Mutating a minibinder against an alphaproteobacterial lipoprotein

Target lipoprotein: MRRASLALLLLLAACSRPAPEAGQGDADNPLEMAARERGVVRPEAADLTGAYERRHDIGRDAMCVVPDGAGRWRFALTAAYGPGLTCEAQGKVTRDGDGWRLDFAGAEGCSALVREEEDELRLPGSLPSQCDNLCPARASLSGLRLPRASWSEADAKGLQMKGDDGNMTRPCDT

Starting minibinder, 81 residues: GDDDDERAQERALRRLKRRIARLKRRARREGRKATPDEFVDVLEEVNRELARELRRRGRLANLIRYGKELFRIVRSAYLAQ

Predicted complex (target, then binder):
Amino acid sequence: MRRASLALLLLLAACSRPAPEAGQGDADNPLEMAARERGVVRPEAADLTGAYERRHDIGRDAMCVVPDGAGRWRFALTAAYGPGLTCEAQGKVTRDGDGWRLDFAGAEGCSALVREEEDELRLPGSLPSQCDNLCPARASLSGLRLPRASWSEADAKGLQMKGDDGNMTRPCDT
Amino acid sequence: GDDDDERAQERALRRLKRRIARLKRRARREGRKATPDEFVDVLEEVNRELARELRRRGRLANLIRYGKELFRIVRSAYLAQ
């Protein structure tokens, strides 16, 4: 029993040891290079292009981002706040230092500095007052978190959202 | 919901481990090591299957997080041969 317990502990420790080496030699690892080249892991120079989606008790939040010219992207999003209460927004994306800036169409001066952390896009906890009428009722995009679902432009273009008329649309496929 | 997502990931992990084991057994019988492309083939196949399942359930956002775990297993198996 005592010798079996020591052997079990050593086996558990051995199973744990490979994990600390995951970061070393990534650039020289033929597997890492093949995986990156074939698109099964995160691209090395990722931008905001892609699909974002979060399902929760009240509904679904979704965002798509696609290229829209040199150094520019466009986005569309929906966020659910309750029965019949959704916020829909679209606009432009540009780089802003180490982060990204969203400029909301139809709301002059309404912009947000966003960052992607751990494959999750995060809107700031407060938005300019120019954003006050962006969402209906008391809804706000402040603090919205949108997990990335895909790096693919094709998936972004195919992402469906409910439009104003109640029909499902693909706002990034236009 | 969340329980179904975890079960899907568990199935994907089991499929991945089985297919890696078969790949390594075949390579050993042939007197060689499995190649990086052979490992990526297995990962890509399992990842694609998981993506289809998550997409059907409106849970595609979990694919990135679960795919990282699948890749760690593949990397470990590759380095251990």

The binder met the site with its second and third helices. On helix 2, D37, D41 and E44 formed salt bridges with target R38, while P36, V40 and L43 covered nearby nonpolar residues. On helix 3, F71, V74, R75 and Y78 gathered around target L31, and I64 lay against target D119, A149, S150 and W151.

All structures and binding effects were computed rather than measured, and the predictions could be mistaken. Each round mutated the template, meaning the best design so far. Residues belong to the binder unless labelled as the target's.

1. K68Q/R75Y changed two basic residues on helix 3. K68 had paired with target D119, while R75 had paired with target E32, hydrogen-bonded to the backbone of target E21 and A22, and touched target L31. With both mutations in place, the target was predicted to be engaged worse than by the template. No reliable binding pose emerged, perhaps because neutral side chains could not replace the salt bridges.

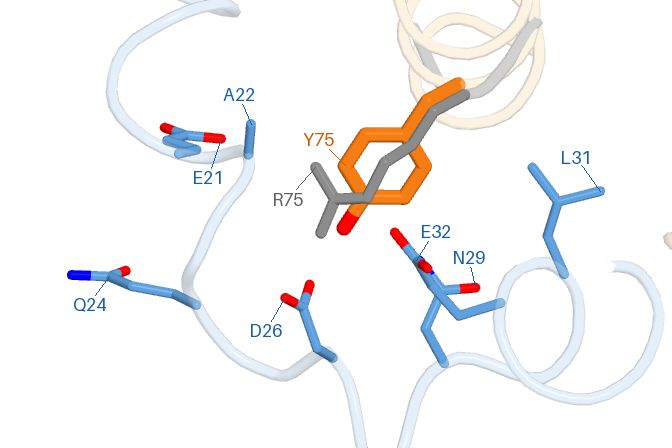
R75Y near target E21, A22, L31 and E32, with the old side chain gray, the new one orange and target residues blue. The close-ups each come from a single predicted structure, whose polar contacts are dashed; the discussion ignores those that don't recur across predictions.

2. E44F/Y78V replaced a helix 2 glutamate that contacted target R38 and V40, and a helix 3 tyrosine resting on target L31. The variant, modelled with the target, was seemingly a weaker binder. Its placement was uncertain; losing the charge pair, shrinking the cover over the leucine, or both could have been responsible.

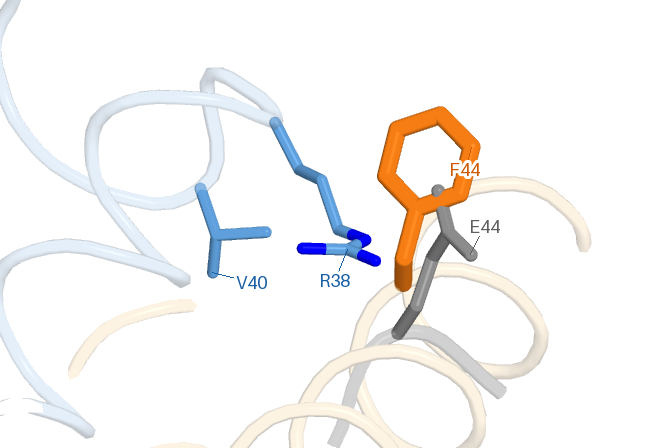
E44F beside target R38 and V40.

3. D41N/I64R neutralized a partner of target R38 and put arginine where isoleucine had packed against target A149 and W151. Introducing the pair was predicted to lower binding sharply. The complex had no dependable geometry. A long, charged side chain may have suited that patch poorly, though its effect was not isolated.

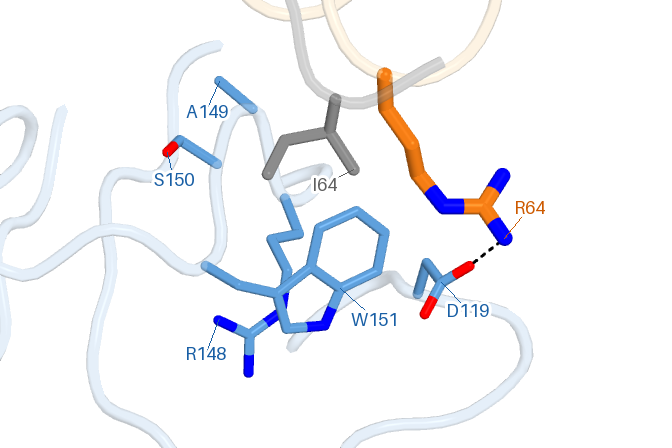
I64R among target D119, R148, A149, S150 and W151.

4. L43W/Y78V enlarged the helix 2 residue touching target V40 and shortened one touching target L31. With these in place, modelled engagement was worse than the template's. The binder found no convincing position, possibly because tryptophan crowded the interface or valine reached too little of it.

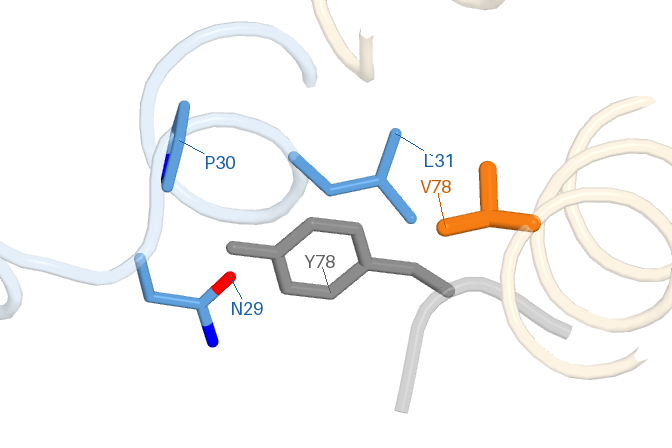
Y78V near target N29, P30 and L31.

5. V40T/I64V added a hydroxyl where V40 had touched target A34, A35 and R38, and trimmed the side chain facing target A149 and W151. The modelled variant appeared to bind more strongly and became the template. T40 no longer touched target A35, and V64 traded target S150 for target R148. A61 gained a backbone hydrogen bond to target E53, while D37 lost one to target R38. The smaller V64 may have let helix 3 settle better, but neither mutation was tested alone.

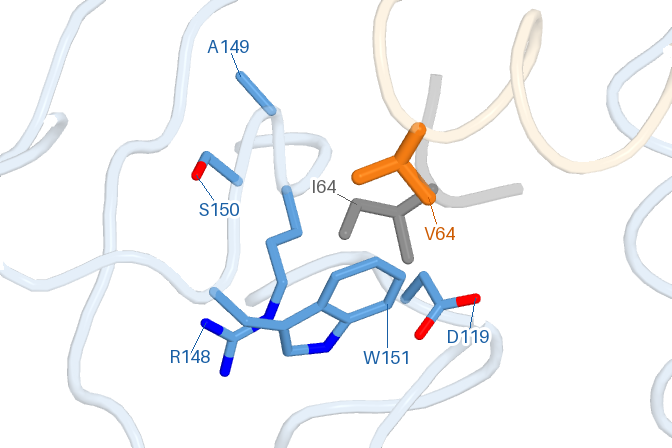
I64V among target D119, R148, A149, S150 and W151.

6. T40V/R65Y restored valine where threonine had touched target A34 and R38, and replaced a helix 3 arginine that had no lasting target contact. Introducing them was predicted to lower binding. V40 added contacts with target A35 and target V40, Y65 stayed unengaged, and P36 lost its contact with target L31. These changes did not clearly explain the decline.

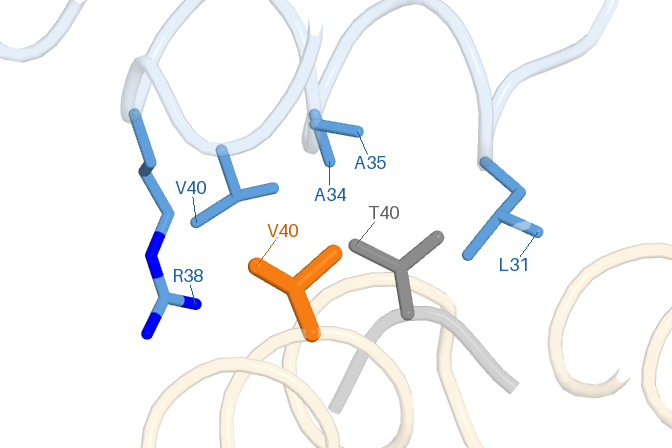
T40V facing the target's A34, A35, R38 and V40.

7. L43F/R59K altered the leucine on target V40 and a loop arginine that lay against target R55 despite their like charges. With both in place, predicted engagement fell below the template's. F43 kept its contact, but K59 only grazed target E53 and R55. D37 regained its backbone hydrogen bond, while P36, T40 and A61 each lost packing, suggesting a looser overall fit.

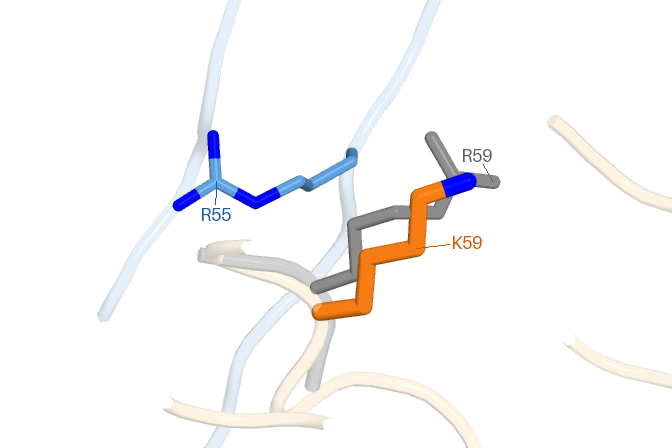
R59K beside target R55.

8. E44P/R65P put proline into both interface helices, replacing a partner of target R38 and the unengaged arginine. In the model, this variant seemed a far weaker binder. It could not be placed reliably. Proline lacks the backbone hydrogen that helices rely on, so distortion probably compounded the lost salt bridge.

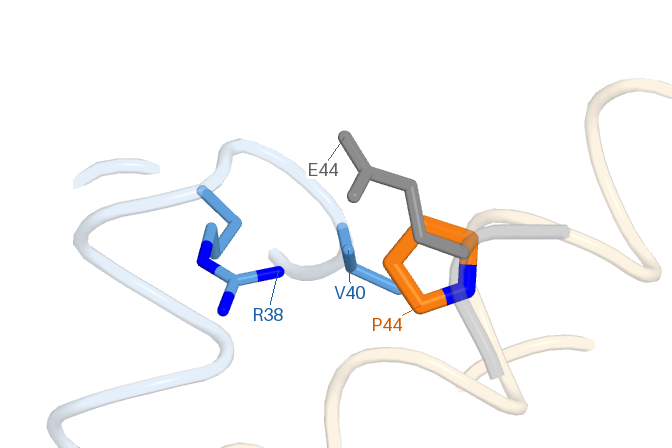
E44P near the target's R38 and V40.

9. V64Q/E69M changed the valine against target A149 and W151, along with a helix 3 glutamate that had no stable target partner. Introducing them was expected to reduce binding greatly. No clear pose resulted. As with arginine in round 3, a longer, polar side chain at position 64 was a plausible cause.

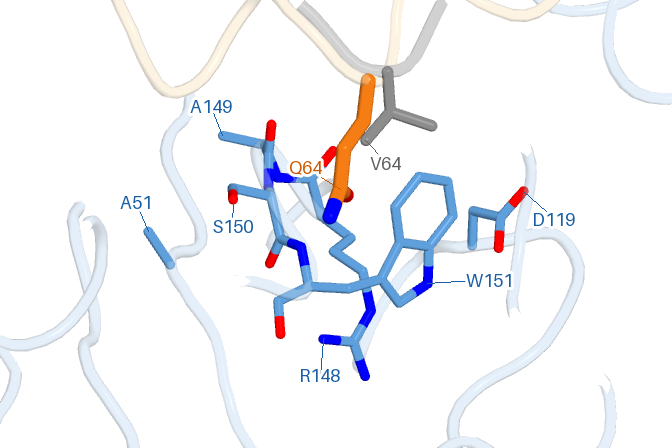
V64Q among target D119, R148, A149 and W151.

10. L60R/R75T altered both ends of helix 3. L60 had made a backbone hydrogen bond to target E53, and in this template R75 paired with target D26 and touched target L31. With the pair in place, computed engagement was far worse. The binding geometry was unresolved. Arginine may have been unwelcome near target A149, and threonine lacked the reach and charge of R75.

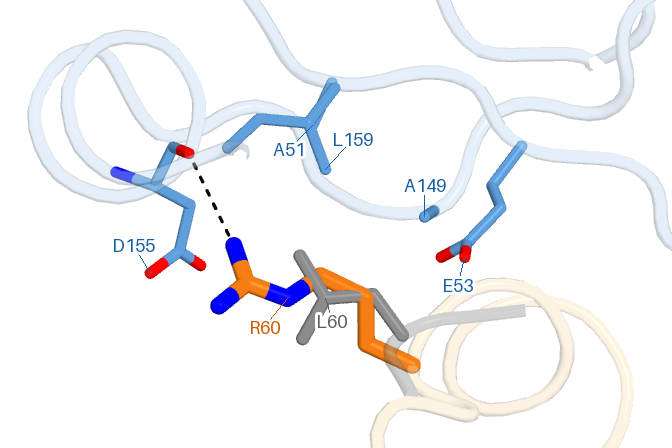
L60R near target A51, E53, A149, D155 and L159.

11. L43T/Y66H replaced the leucine on target V40 and a helix 3 tyrosine without persistent target contact. The modelled variant seemed about equal as a binder, so the template stayed. T43 still touched target V40, and H66 remained unengaged. D37 recovered its backbone hydrogen bond, while P36, T40 and R75 lost some packing. Position 43 apparently tolerated a smaller side chain.

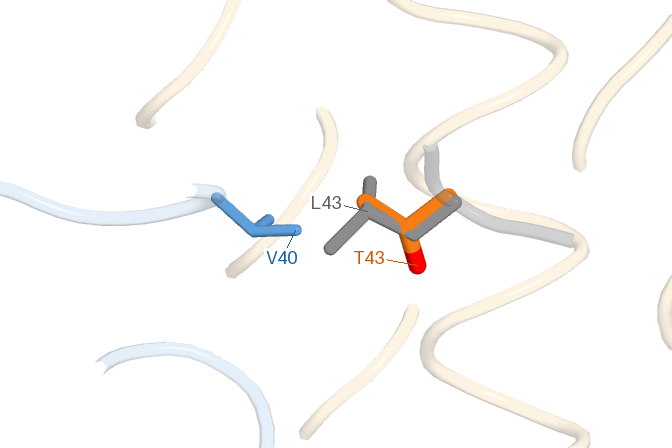
L43T beside target V40.

12. A61I/R75K enlarged the helix 3 alanine that packed against and hydrogen-bonded to target E53, and replaced the arginine contacting target D26 and L31. Introducing both was predicted to weaken binding greatly. I61 lost the hydrogen bond and only brushed target E53 and A149; K75 retained target L31 but lost the salt bridge. P36 and R59 also lost packing. Bulk at position 61 may have held the backbone away, although lysine could have contributed.

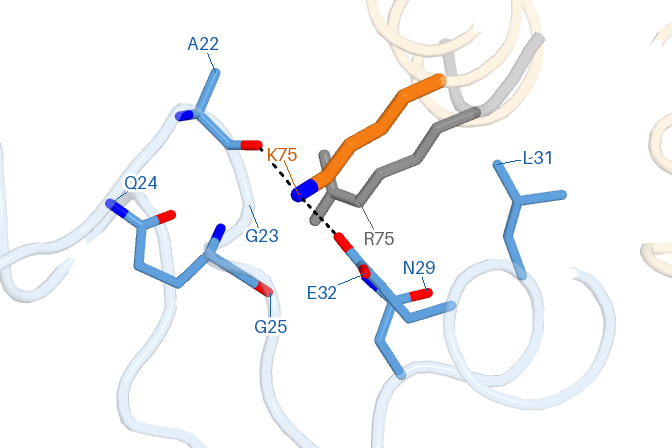
R75K near target A22, N29, L31 and E32.

13. T40V/G58E again replaced the threonine on target A34 and R38, now together with a loop glycine whose backbone bonded to target R55. With these in place, the target was predicted to be engaged better, and the variant became the template. V40 again added target A35 and target V40. E58 kept the backbone bond and gained a hydrogen bond to target Q160. Since T40V also appeared in round 6, the different outcomes probably reflected its companion mutations.

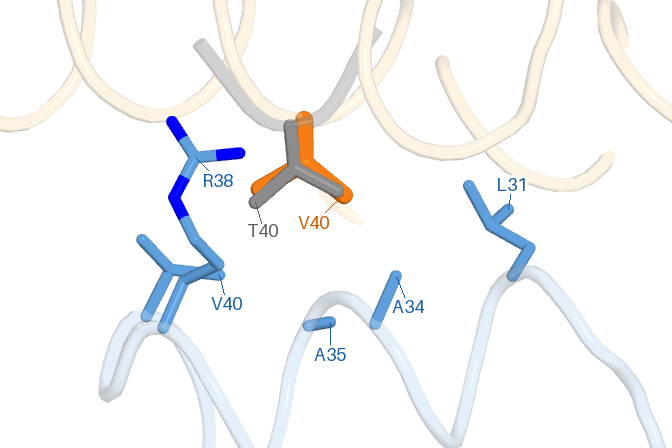
T40V with the target's L31, A34, A35, R38 and V40.

14. D41F/E58H removed two acids, one paired with target R38 and the other bonded to target R55 and Q160. The modelled variant seemed no different as a binder and was not kept. F41 scarcely reached target R38, D37 also lost its salt bridge, and H58 exchanged the hydrogen bonds for packing against target Q160. New packing between binder R55 and target D155 may have compensated, or the lost bonds may have contributed little.

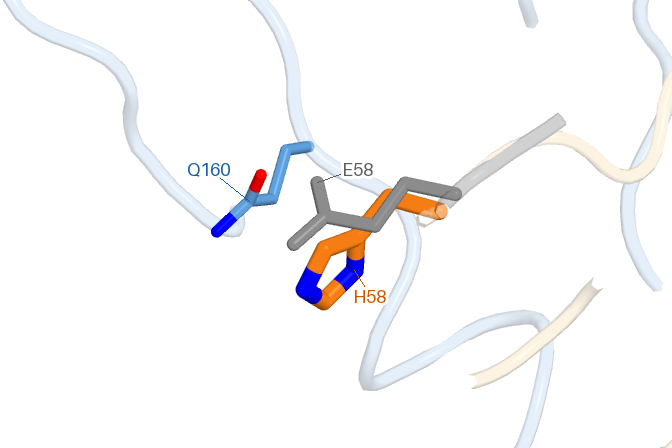
E58H beside target Q160.

15. L60I/A61G changed neighbours at the start of helix 3, both with backbone hydrogen bonds to target E53. Introducing them was predicted to raise binding, and both were kept. The bonds survived. G61 gave up alanine's packing, while I60 gained packing against target E53 and A149. Removing the methyl group may have allowed a closer approach, consistent with round 12, but the two effects were not separated.

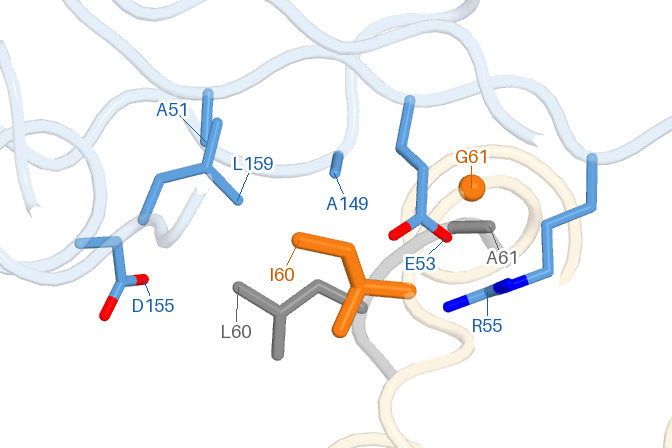
L60I/A61G near target A51, E53, R55 and A149.

The best design came from round 15. It carried G58E/L60I/A61G/I64V, with position 40 back at valine. Its predicted binding was far better than the starting design's, and its interface was modelled with confidence.

Final sequence: GDDDDERAQERALRRLKRRIARLKRRARREGRKATPDEFVDVLEEVNRELARELRRRERIGNLVRYGKELFRIVRSAYLAQ

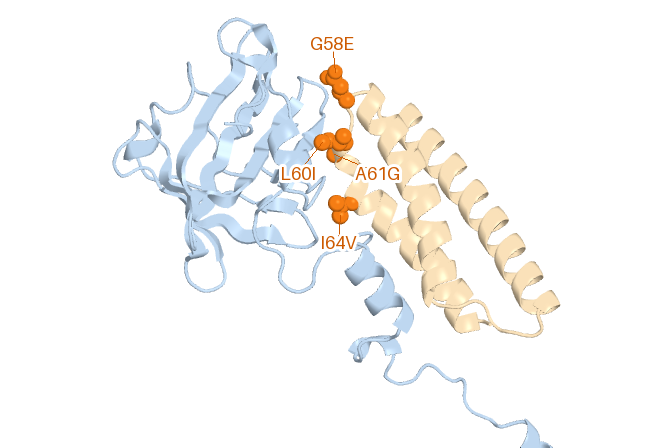
The final complex, with the target pale blue, the binder pale orange and the side chains changed by G58E/L60I/A61G/I64V as orange spheres.

Overall, the predictions favored a compact nonpolar residue at 64 against target A149 and W151, isoleucine at 60 with glycine at 61 for backbone bonding to target E53, and glutamate at loop position 58. On helix 2, they favored valine at 40, a modest side chain at 43 and acids around target R38, although D41 appeared replaceable. The best design also retained K68 opposite target D119, and F71, V74, R75 and Y78 around target L31. Because mutations came in pairs, the cautions remained tentative: the predictions disfavored long polar residues at 60 or 64, bulk at 61, aromatics at 43, replacement of E44, K68, R75 or Y78, and proline within the helices.